# Fitting a nanobody to a greasy patch with a charged rim

This site on a Sphingomonas response regulator receiver protein poses two chemical problems at once. Its alanines, leucines and isoleucine offer nonpolar surface to cover, but among them sit acids and arginines that are costly to bury without a partner. A binder has to accommodate both.

Target sequence: MPGRSVRERVLLVDSQDESRRALQLLLQGCGMDVRAFSSAAAAMAETMLEQIRTLLIARQLSDGDAIELLRRLAARGWRGRAILIAGESHAELDDAARDAGFAGVVKKPVGRLELLGALAR

Starting nanobody: QLQLVESGGGLVQAGGSMRLSCAASGFTISGSAGWHRQAPGKQRELVAKITAIGTTYDDSVKGRFTISRDNTKNTVYLQMNSLKVEDTAVYYCAAYDWGPDSVRKYWGQGTQVTVSS

A model of the two together, with the target as the first chain:
């Protein structure tokens, strides 16, 4: 069988500096290749989408919301797994996020096991 | 104030085509949007859904119905081709309004589609 050791490339978008840094470190500790941005506009301008399999997007960004960014990336041909990062989590938000096209929701502050669980989906 | 308005329904011959429209006013459709239908004596069922990443169809309408959206008009469409008598129902639009700290689902009042043999 061909062995493939390819680091998964992740796009992380979160306007809150402390949250973004903490998530970047967690993802890097899991062996991920992280592209981190503080705004939707930055993420749209500098991303090679074919190499990104996973998006982690904070629900509210300084220049928009997570659904809008997801739509714009998908319109450019991105396909993969999108995870919403939220300051709170409840059943209504979880349902709405899945209905919008997110694979799941991760609640801040994000623990390692919770993150790994979301990435395994 | 905030509402979804369906239009485009009516009477059509079996084998014909019809296009439904659902326009939102008072909010921007930002999450998913979809069409459901309810035939007399039956439960409301999902027909088609459009999300940020794609579309989903009930098996009974695949290949015949197409959902689409026009963000400039804040409107969702359902193109219905090769209509069958079984497609007769009230068609309802549903959509989410995503706020900064809230999310809410809205339903339209419905539009009747009648397919005659």
């Amino acid at each position: 069988m061909p062995g493939r050791s390819v680091r998964e490339r992740v796009l992380l978008v979160d306007s809150q500096d402390e949250s973004r840094r903490a998530l970047q470190l967690l993802l890097q500790g899991c062996g991920m290749d992280v592209r981190a941005f503080s705004s939707a506009a930055a993420a749209m301008a500098e991303t090679m989408l074919e190499q990104i399999r996973t998006l982690l997007i904070a629900r509210q960004l300084s220049d928009g919301d997570a659904i809008e960014l997801l739509r714009r990336l998908a319109a450019r041909g991105w396909r993969g797994r999108a995870i919403l990062i939220a300051g709170e989590s409840h059943a209504e938000l979880d349902d709405a996020a899945r209905d919008a096209g997110f694979a799941g929701v991760v609640k801040k502050p994000v623990g390692r096991l919770e993150l790994l669980g979301a990435l395994a989906r | 104030q905030l509402q979804l308005v369906e239009s485009g329904g009516g009477l059509v011959q079996a084998g014909g085509s019809m296009r439904l429209s659902c326009a939102a006013s008072g909010f921007t459709i930002s999450g998913s949007a979809g069409w459901h239908r309810q035939a007399p004596g039956k439960q409301r069922e999902l027909v088609a859904k459009i999300t940020a990443i794609g579309t989903t169809y009930d098996d009974s309408v695949k290949g015949r119905f197409t959902i689409s959206r026009d963000n400039t008009k804040n409107t969702v469409y359902l193109q219905m081709n090769s209509l069958k008598v079984e497609d007769t129902a009230v068609y309802y639009c549903a959509a989410y309004d995503w706020g900064p700290d809230s999310v809410r689902k809205y339903w339209g009042q419905g539009t009747q589609v009648t397919v005659s043999s």

All structures and binding changes here come from computation on predicted interfaces, not from measurement. Numbering runs sequentially along each chain and follows no antibody scheme. A script picks the changes, always in the binder, and each variant is compared with its parent, the best design so far.

## CDR3 and the nonpolar pocket

When Y96->K, G99->E and P100->D are applied, binding should weaken. In the parent's CDR3 loop, Y96 rests against target A96 and D99, G99 makes a backbone hydrogen bond to target R59, and P100 only grazes the surface. Three new charges may be too much here, but the variant has no reliable pose to show why. The starting design remains the parent.

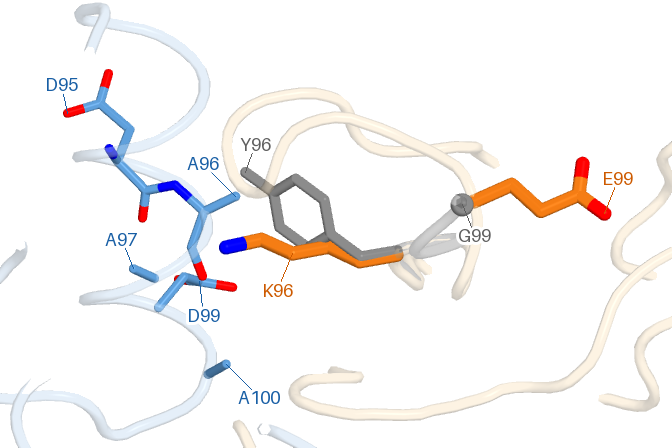
G99->E and Y96->K, overlaid on the parent's pose near target A96 and D99, with old side chains gray, new ones orange and target residues blue. These views use one predicted model apiece and draw its polar contacts as dashes; some don't hold up in repeat predictions, and the text doesn't count them.

What I53->F and W98->F do to predicted binding is weaken it. Binder I53, in CDR2, touches target L70 and G101, while binder W98 occupies a pocket formed by target R59, I67, L84, L93, A96 and A97. Both replacements stay hydrophobic, so shape may be the issue, though the uncertain pose singles out neither. Both are dropped.

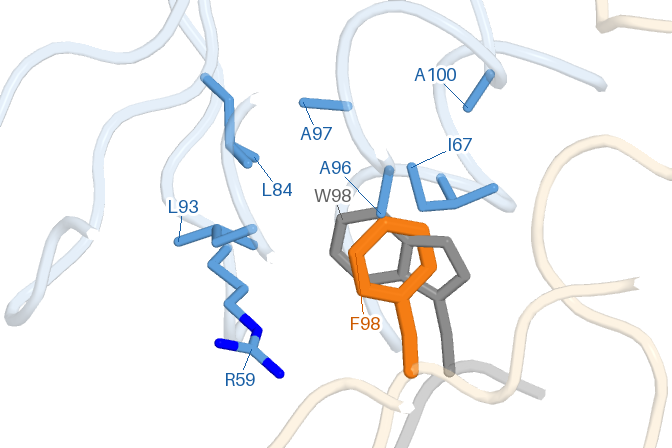
W98->F among target R59, I67, L84, L93 and A96.

Next come S32->F, T51->Y and S102->A, probably a looser binder than the parent. Binder S32, in CDR1, gives up the hydroxyl that bonds to target D99, and a large ring replaces binder T51 against target A100. Binder S102 reaches target R59 through its backbone, which alanine could also do. Crowding is plausible, but no dependable pose confirms it, and the parent stays.

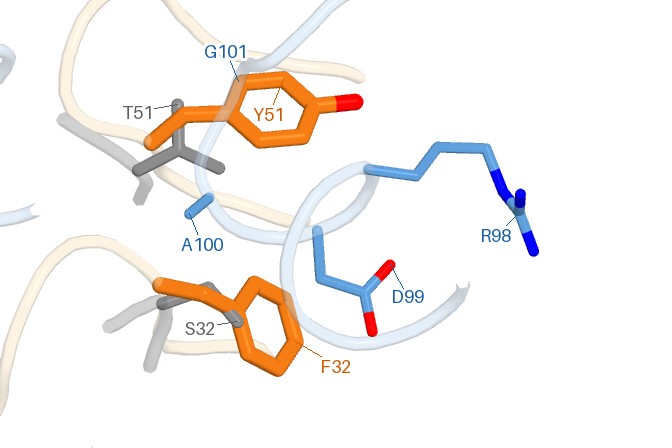
T51->Y and S32->F beside target D99 and A100.

Think of S32->M, Y96->N and G99->W as a predicted downgrade. The first two replace side chains that contact target D99, and the third puts bulk on a flexible glycine near target R59. The model cannot place this variant confidently, so the cause is unresolved and nothing carries forward.

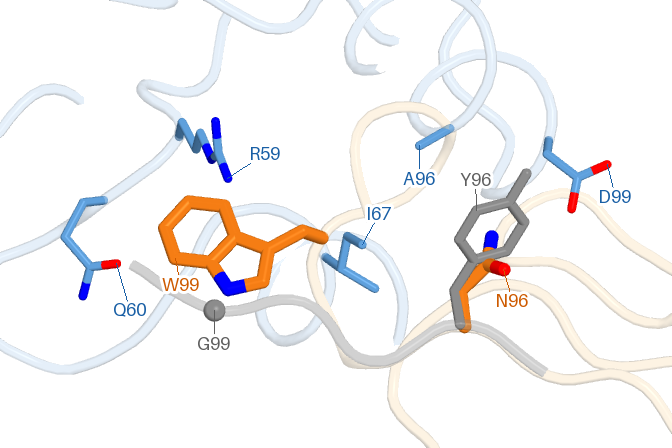
G99->W and Y96->N on the parent's pose, near target R59, Q60 and D99.

With I29->D and W98->R, predicted binding goes down. Binder I29 has no steady target contact, whereas binder W98 lies among mostly nonpolar side chains. Burying arginine there is likely costly, although that is an inference without a firm pose. The parent stands.

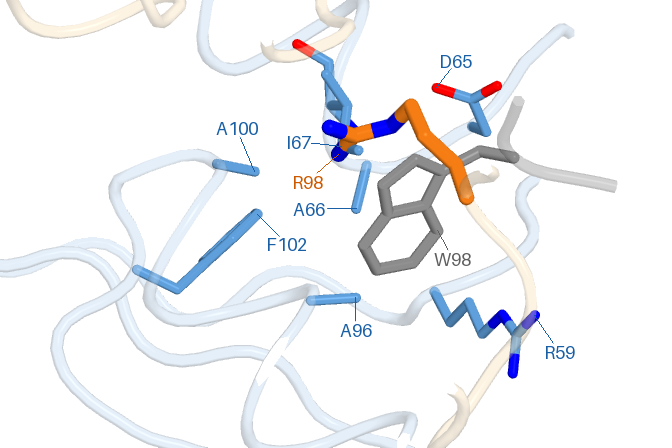
W98->R on the parent's pose, near target R59, D65, I67 and A96.

## Along the target's helices

The model suggests that T51->V, Y96->F and G99->R leave affinity lower than before. Two binder hydroxyls disappear near target A96, D99 and A100, and a positive charge arrives beside target R59. Repulsion could contribute, but the bound arrangement is uncertain. The variant is set aside.

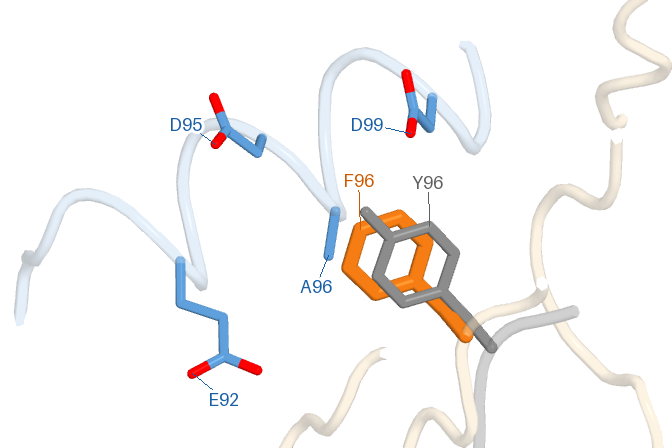
Y96->F beside target E92, D95, A96 and D99.

When T51->V, G99->D and V103->N go in together, the hold on the target should loosen. Binder V103 normally leans on target E92 and A96, and asparagine makes that spot polar. An acid at binder position 99 might seem suited to target R59, yet no convincing pose emerges, and the parent is kept.

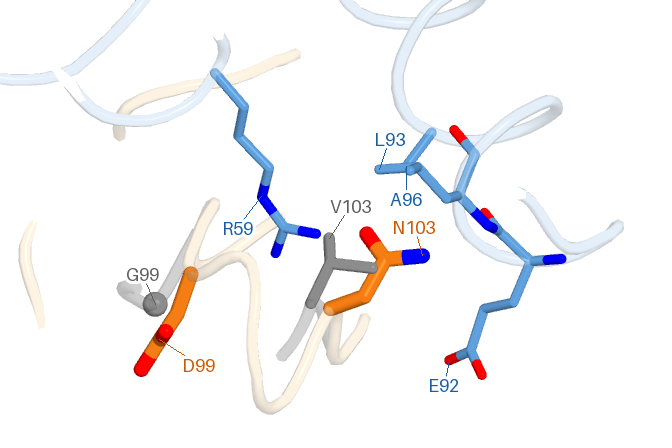
V103->N and G99->D on the parent's pose, near target R59, E92 and A96.

The expected effect of S32->R and I53->F is weaker binding. Arginine could in principle pair with target D99, but it is much longer than the serine that bonds there. Phenylalanine likewise needs more room than isoleucine beside target L70. With no settled pose, poor fit is only a guess, and neither change survives.

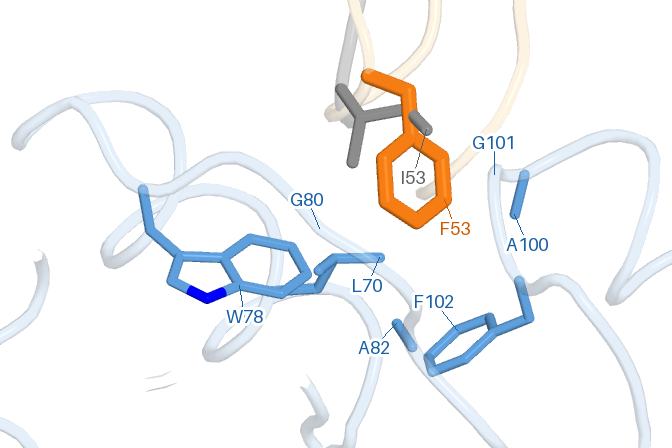
I53->F on the parent's pose, near target L70, W78 and G101.

Now take S30->T, T51->G and W98->P: probably looser than the parent. Binder S30 only brushes target I67, but glycine removes the side chain resting on target A100, and proline takes the aromatic ring out of the pocket. Lost packing is a reasonable reading, though the placement is unreliable. All three are discarded.

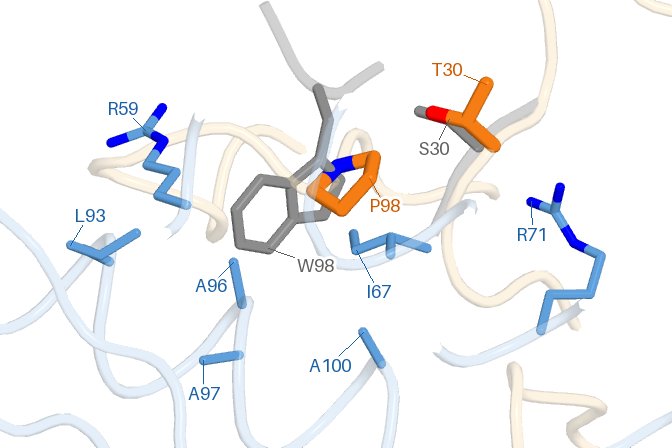
W98->P and S30->T on the parent's pose, near target I67, R71 and L93.

Count I29->W and W98->A as a downgrade to modelled binding. Alanine's methyl group can hardly span target I67, L84 and L93, and the added tryptophan goes to a position without steady contact. The pocket is presumably underfilled, though no trustworthy pose shows it. The parent is unchanged.

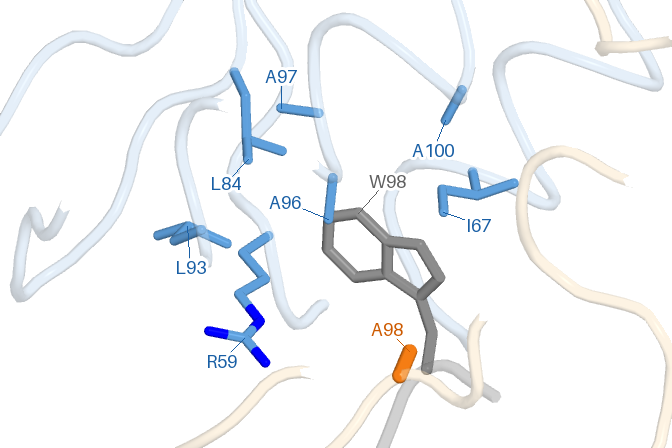
W98->A on the parent's pose, among target I67, L84, L93 and A97.

For I53->V, Y96->F and V103->K, computed binding falls. The changes trim the side chain on target L70, remove a hydroxyl near target D99 and offer a lysine to target E92. Each sounds tolerable, and without a clear pose the contacts do not explain the loss. None is retained.

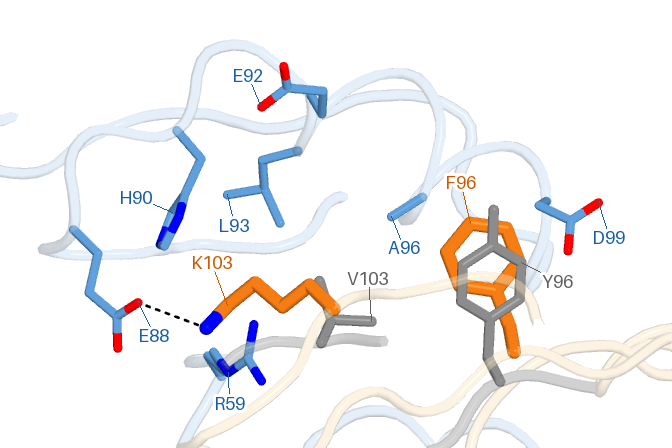
V103->K and Y96->F near target E92, L93, A96 and D99.

## CDR1, CDR3 and the charged rim

The model suggests that S32->T and D101->P leave affinity below the parent's. Threonine keeps a hydroxyl for target D99 but adds a branch, and binder D101 hardly meets target R59. Proline might distort CDR3, although the pose is too uncertain to tell. The starting design is still the parent.

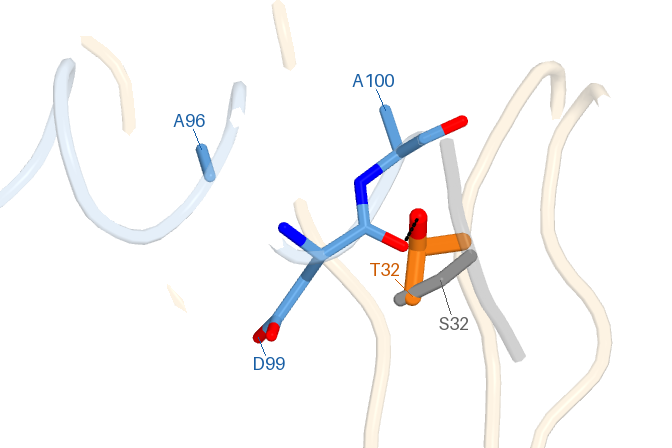
S32->T beside target A96, D99 and A100.

Once S30->D, W98->F and G99->P are made, binding should weaken. A charge appears near target I67, the pocket's ring shrinks, and proline restricts the backbone that bonds to target R59. No secure pose separates these effects, and the set is dropped.

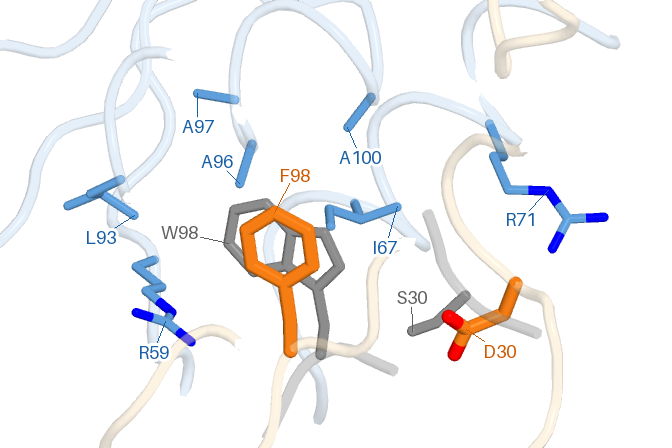
W98->F and S30->D near target R59, I67, R71 and L93.

What S30->Y, T51->N and W98->F do to predicted binding is strengthen it greatly. Binder Y30 lies against target D65, where serine only skimmed target I67. Binder N51 keeps threonine's contact with target A100 and adds a hydrogen bond to the backbone of target D99. Binder F98 holds the nonpolar pocket contacts but no longer reaches target R59. Elsewhere, binder P100 settles against target Q60, and binder V103 leaves target A96.

This variant becomes the parent. Because W98->F also appears in two losing variants, its companions probably matter, perhaps by extending the binder's reach along the rim. No single change can claim the gain.

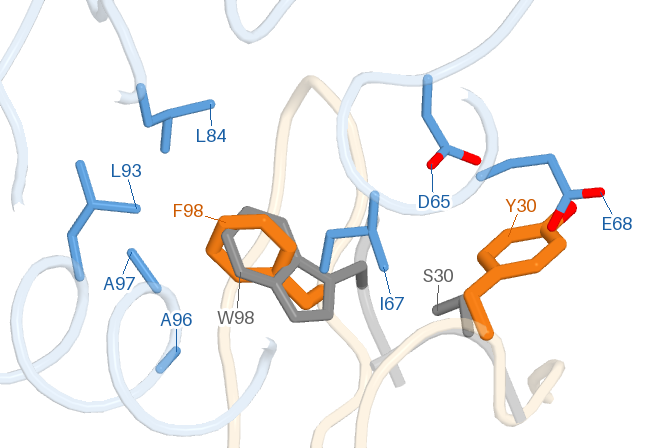
W98->F and S30->Y with target D65, I67, L84 and L93.

Next are S32->Y and Y96->R, probably far tighter than the parent. Where binder Y96 lay against target D95, A96 and D99, arginine keeps the latter two contacts and forms salt bridges to target E92 and D99. Binder Y32 still touches target D99, without serine's hydrogen bond. Arginine's long reach and broad positive group plausibly suit the two acids, though neither change is tested alone.

The neighbors adjust too. Binder Y30 gains a hydrogen bond to target D65 and contact with target I67, while binder F98 trades target L84 for R59. Binder K49 loses its salt bridge to target D99, and binder P100 its backbone bond to target Q60. Both changes carry forward into the new parent.

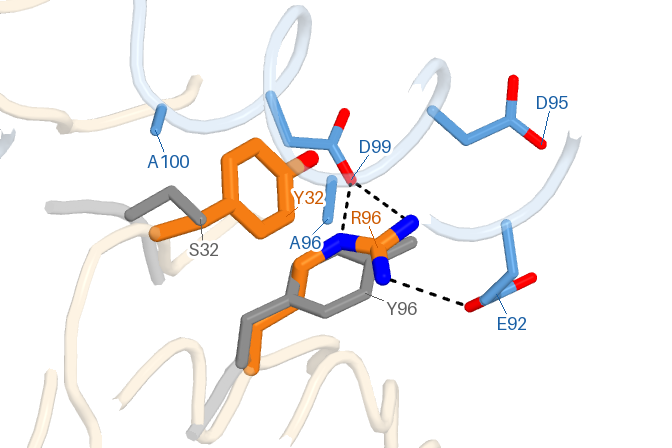
Y96->R and S32->Y beside target E92, A96 and D99.

Think of F98->W and K105->P as a step down in predicted binding. The restored tryptophan picks up target L84 but loses target R59, L93, A97 and A100. Proline removes binder K105's salt bridge to target D99 and scarcely reaches target E92. Binder P100 and S102 also lose their backbone bonds to target R59, and binder I53 leaves target A74, suggesting a wider shift. Either change could be responsible, and the parent stays.

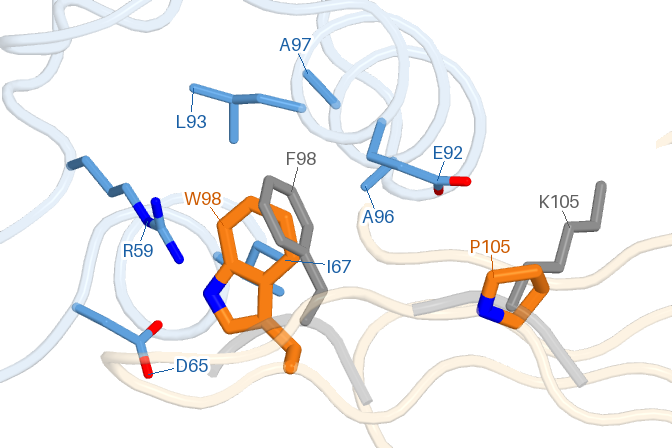
F98->W and K105->P with target R59, I67, E92 and A96.

With Y30->P and G99->Y, expected binding drops sharply. Binder P30 makes a backbone hydrogen bond to target R71 but forfeits tyrosine's contacts with target D65 and I67. Binder Y99 keeps its backbone bond to target R59, while binder S102 loses its own, and binder F98 exchanges target A97 and A100 for L84. Both the missing tyrosine and a disturbed CDR3 may contribute. Neither change is kept.

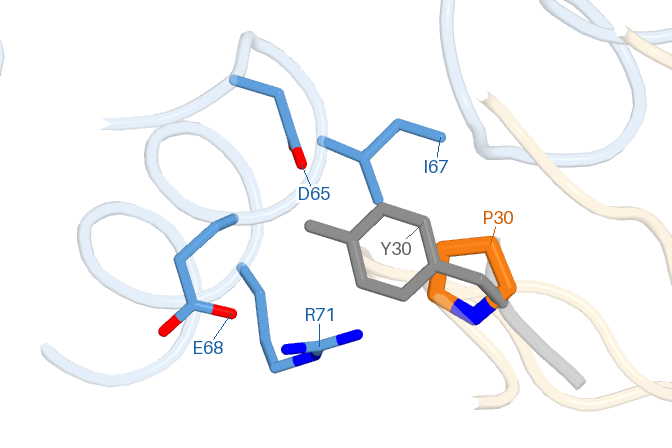
Y30->P near target D65, I67, E68 and R71.

## The whole interface

The best design carries S30->Y, S32->Y, T51->N, Y96->R and W98->F. It is predicted to bind far better than the start, with a confidently modelled interface.

Final sequence: QLQLVESGGGLVQAGGSMRLSCAASGFTIYGYAGWHRQAPGKQRELVAKINAIGTTYDDSVKGRFTISRDNTKNTVYLQMNSLKVEDTAVYYCAARDFGPDSVRKYWGQGTQVTVSS

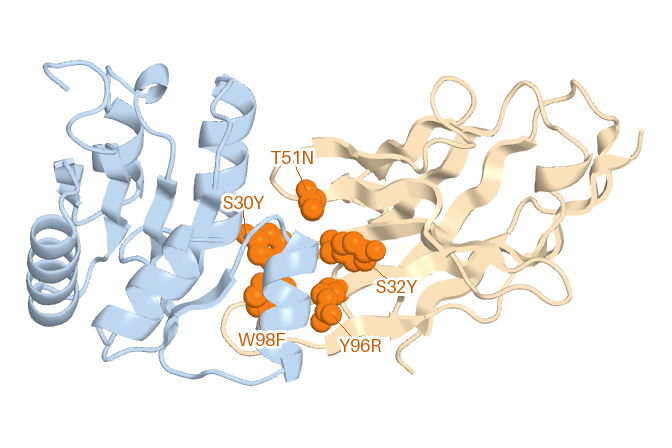
The final complex, with the target pale blue, the binder pale orange and side chains that differ from the start as orange spheres.

The predictions favor an aromatic ring at binder position 98, phenylalanine in the best design, against target I67, L93, A96 and A97. Beside it they favor positive side chains for the acids, with binder R96 bridging target E92 and D99 and binder K105 also pairing with that aspartate. Binder Y30 supplies packing and a hydrogen bond at target D65, while binder Y32 rests on target D99. In CDR2, N51 and A52 bond to the target's backbone, and nonpolar I53 covers target L70 and A74.

The predictions disfavor variants that remove the ring at binder position 98, introduce prolines into the loops, or replace binder G99 in the stretch whose backbone holds target R59. Those changes always come with others, so the cautions are provisional. Overall, the modelled target wants an aromatic in its pocket, positive partners for E92 and D99, and loops shaped to keep their backbone hydrogen bonds.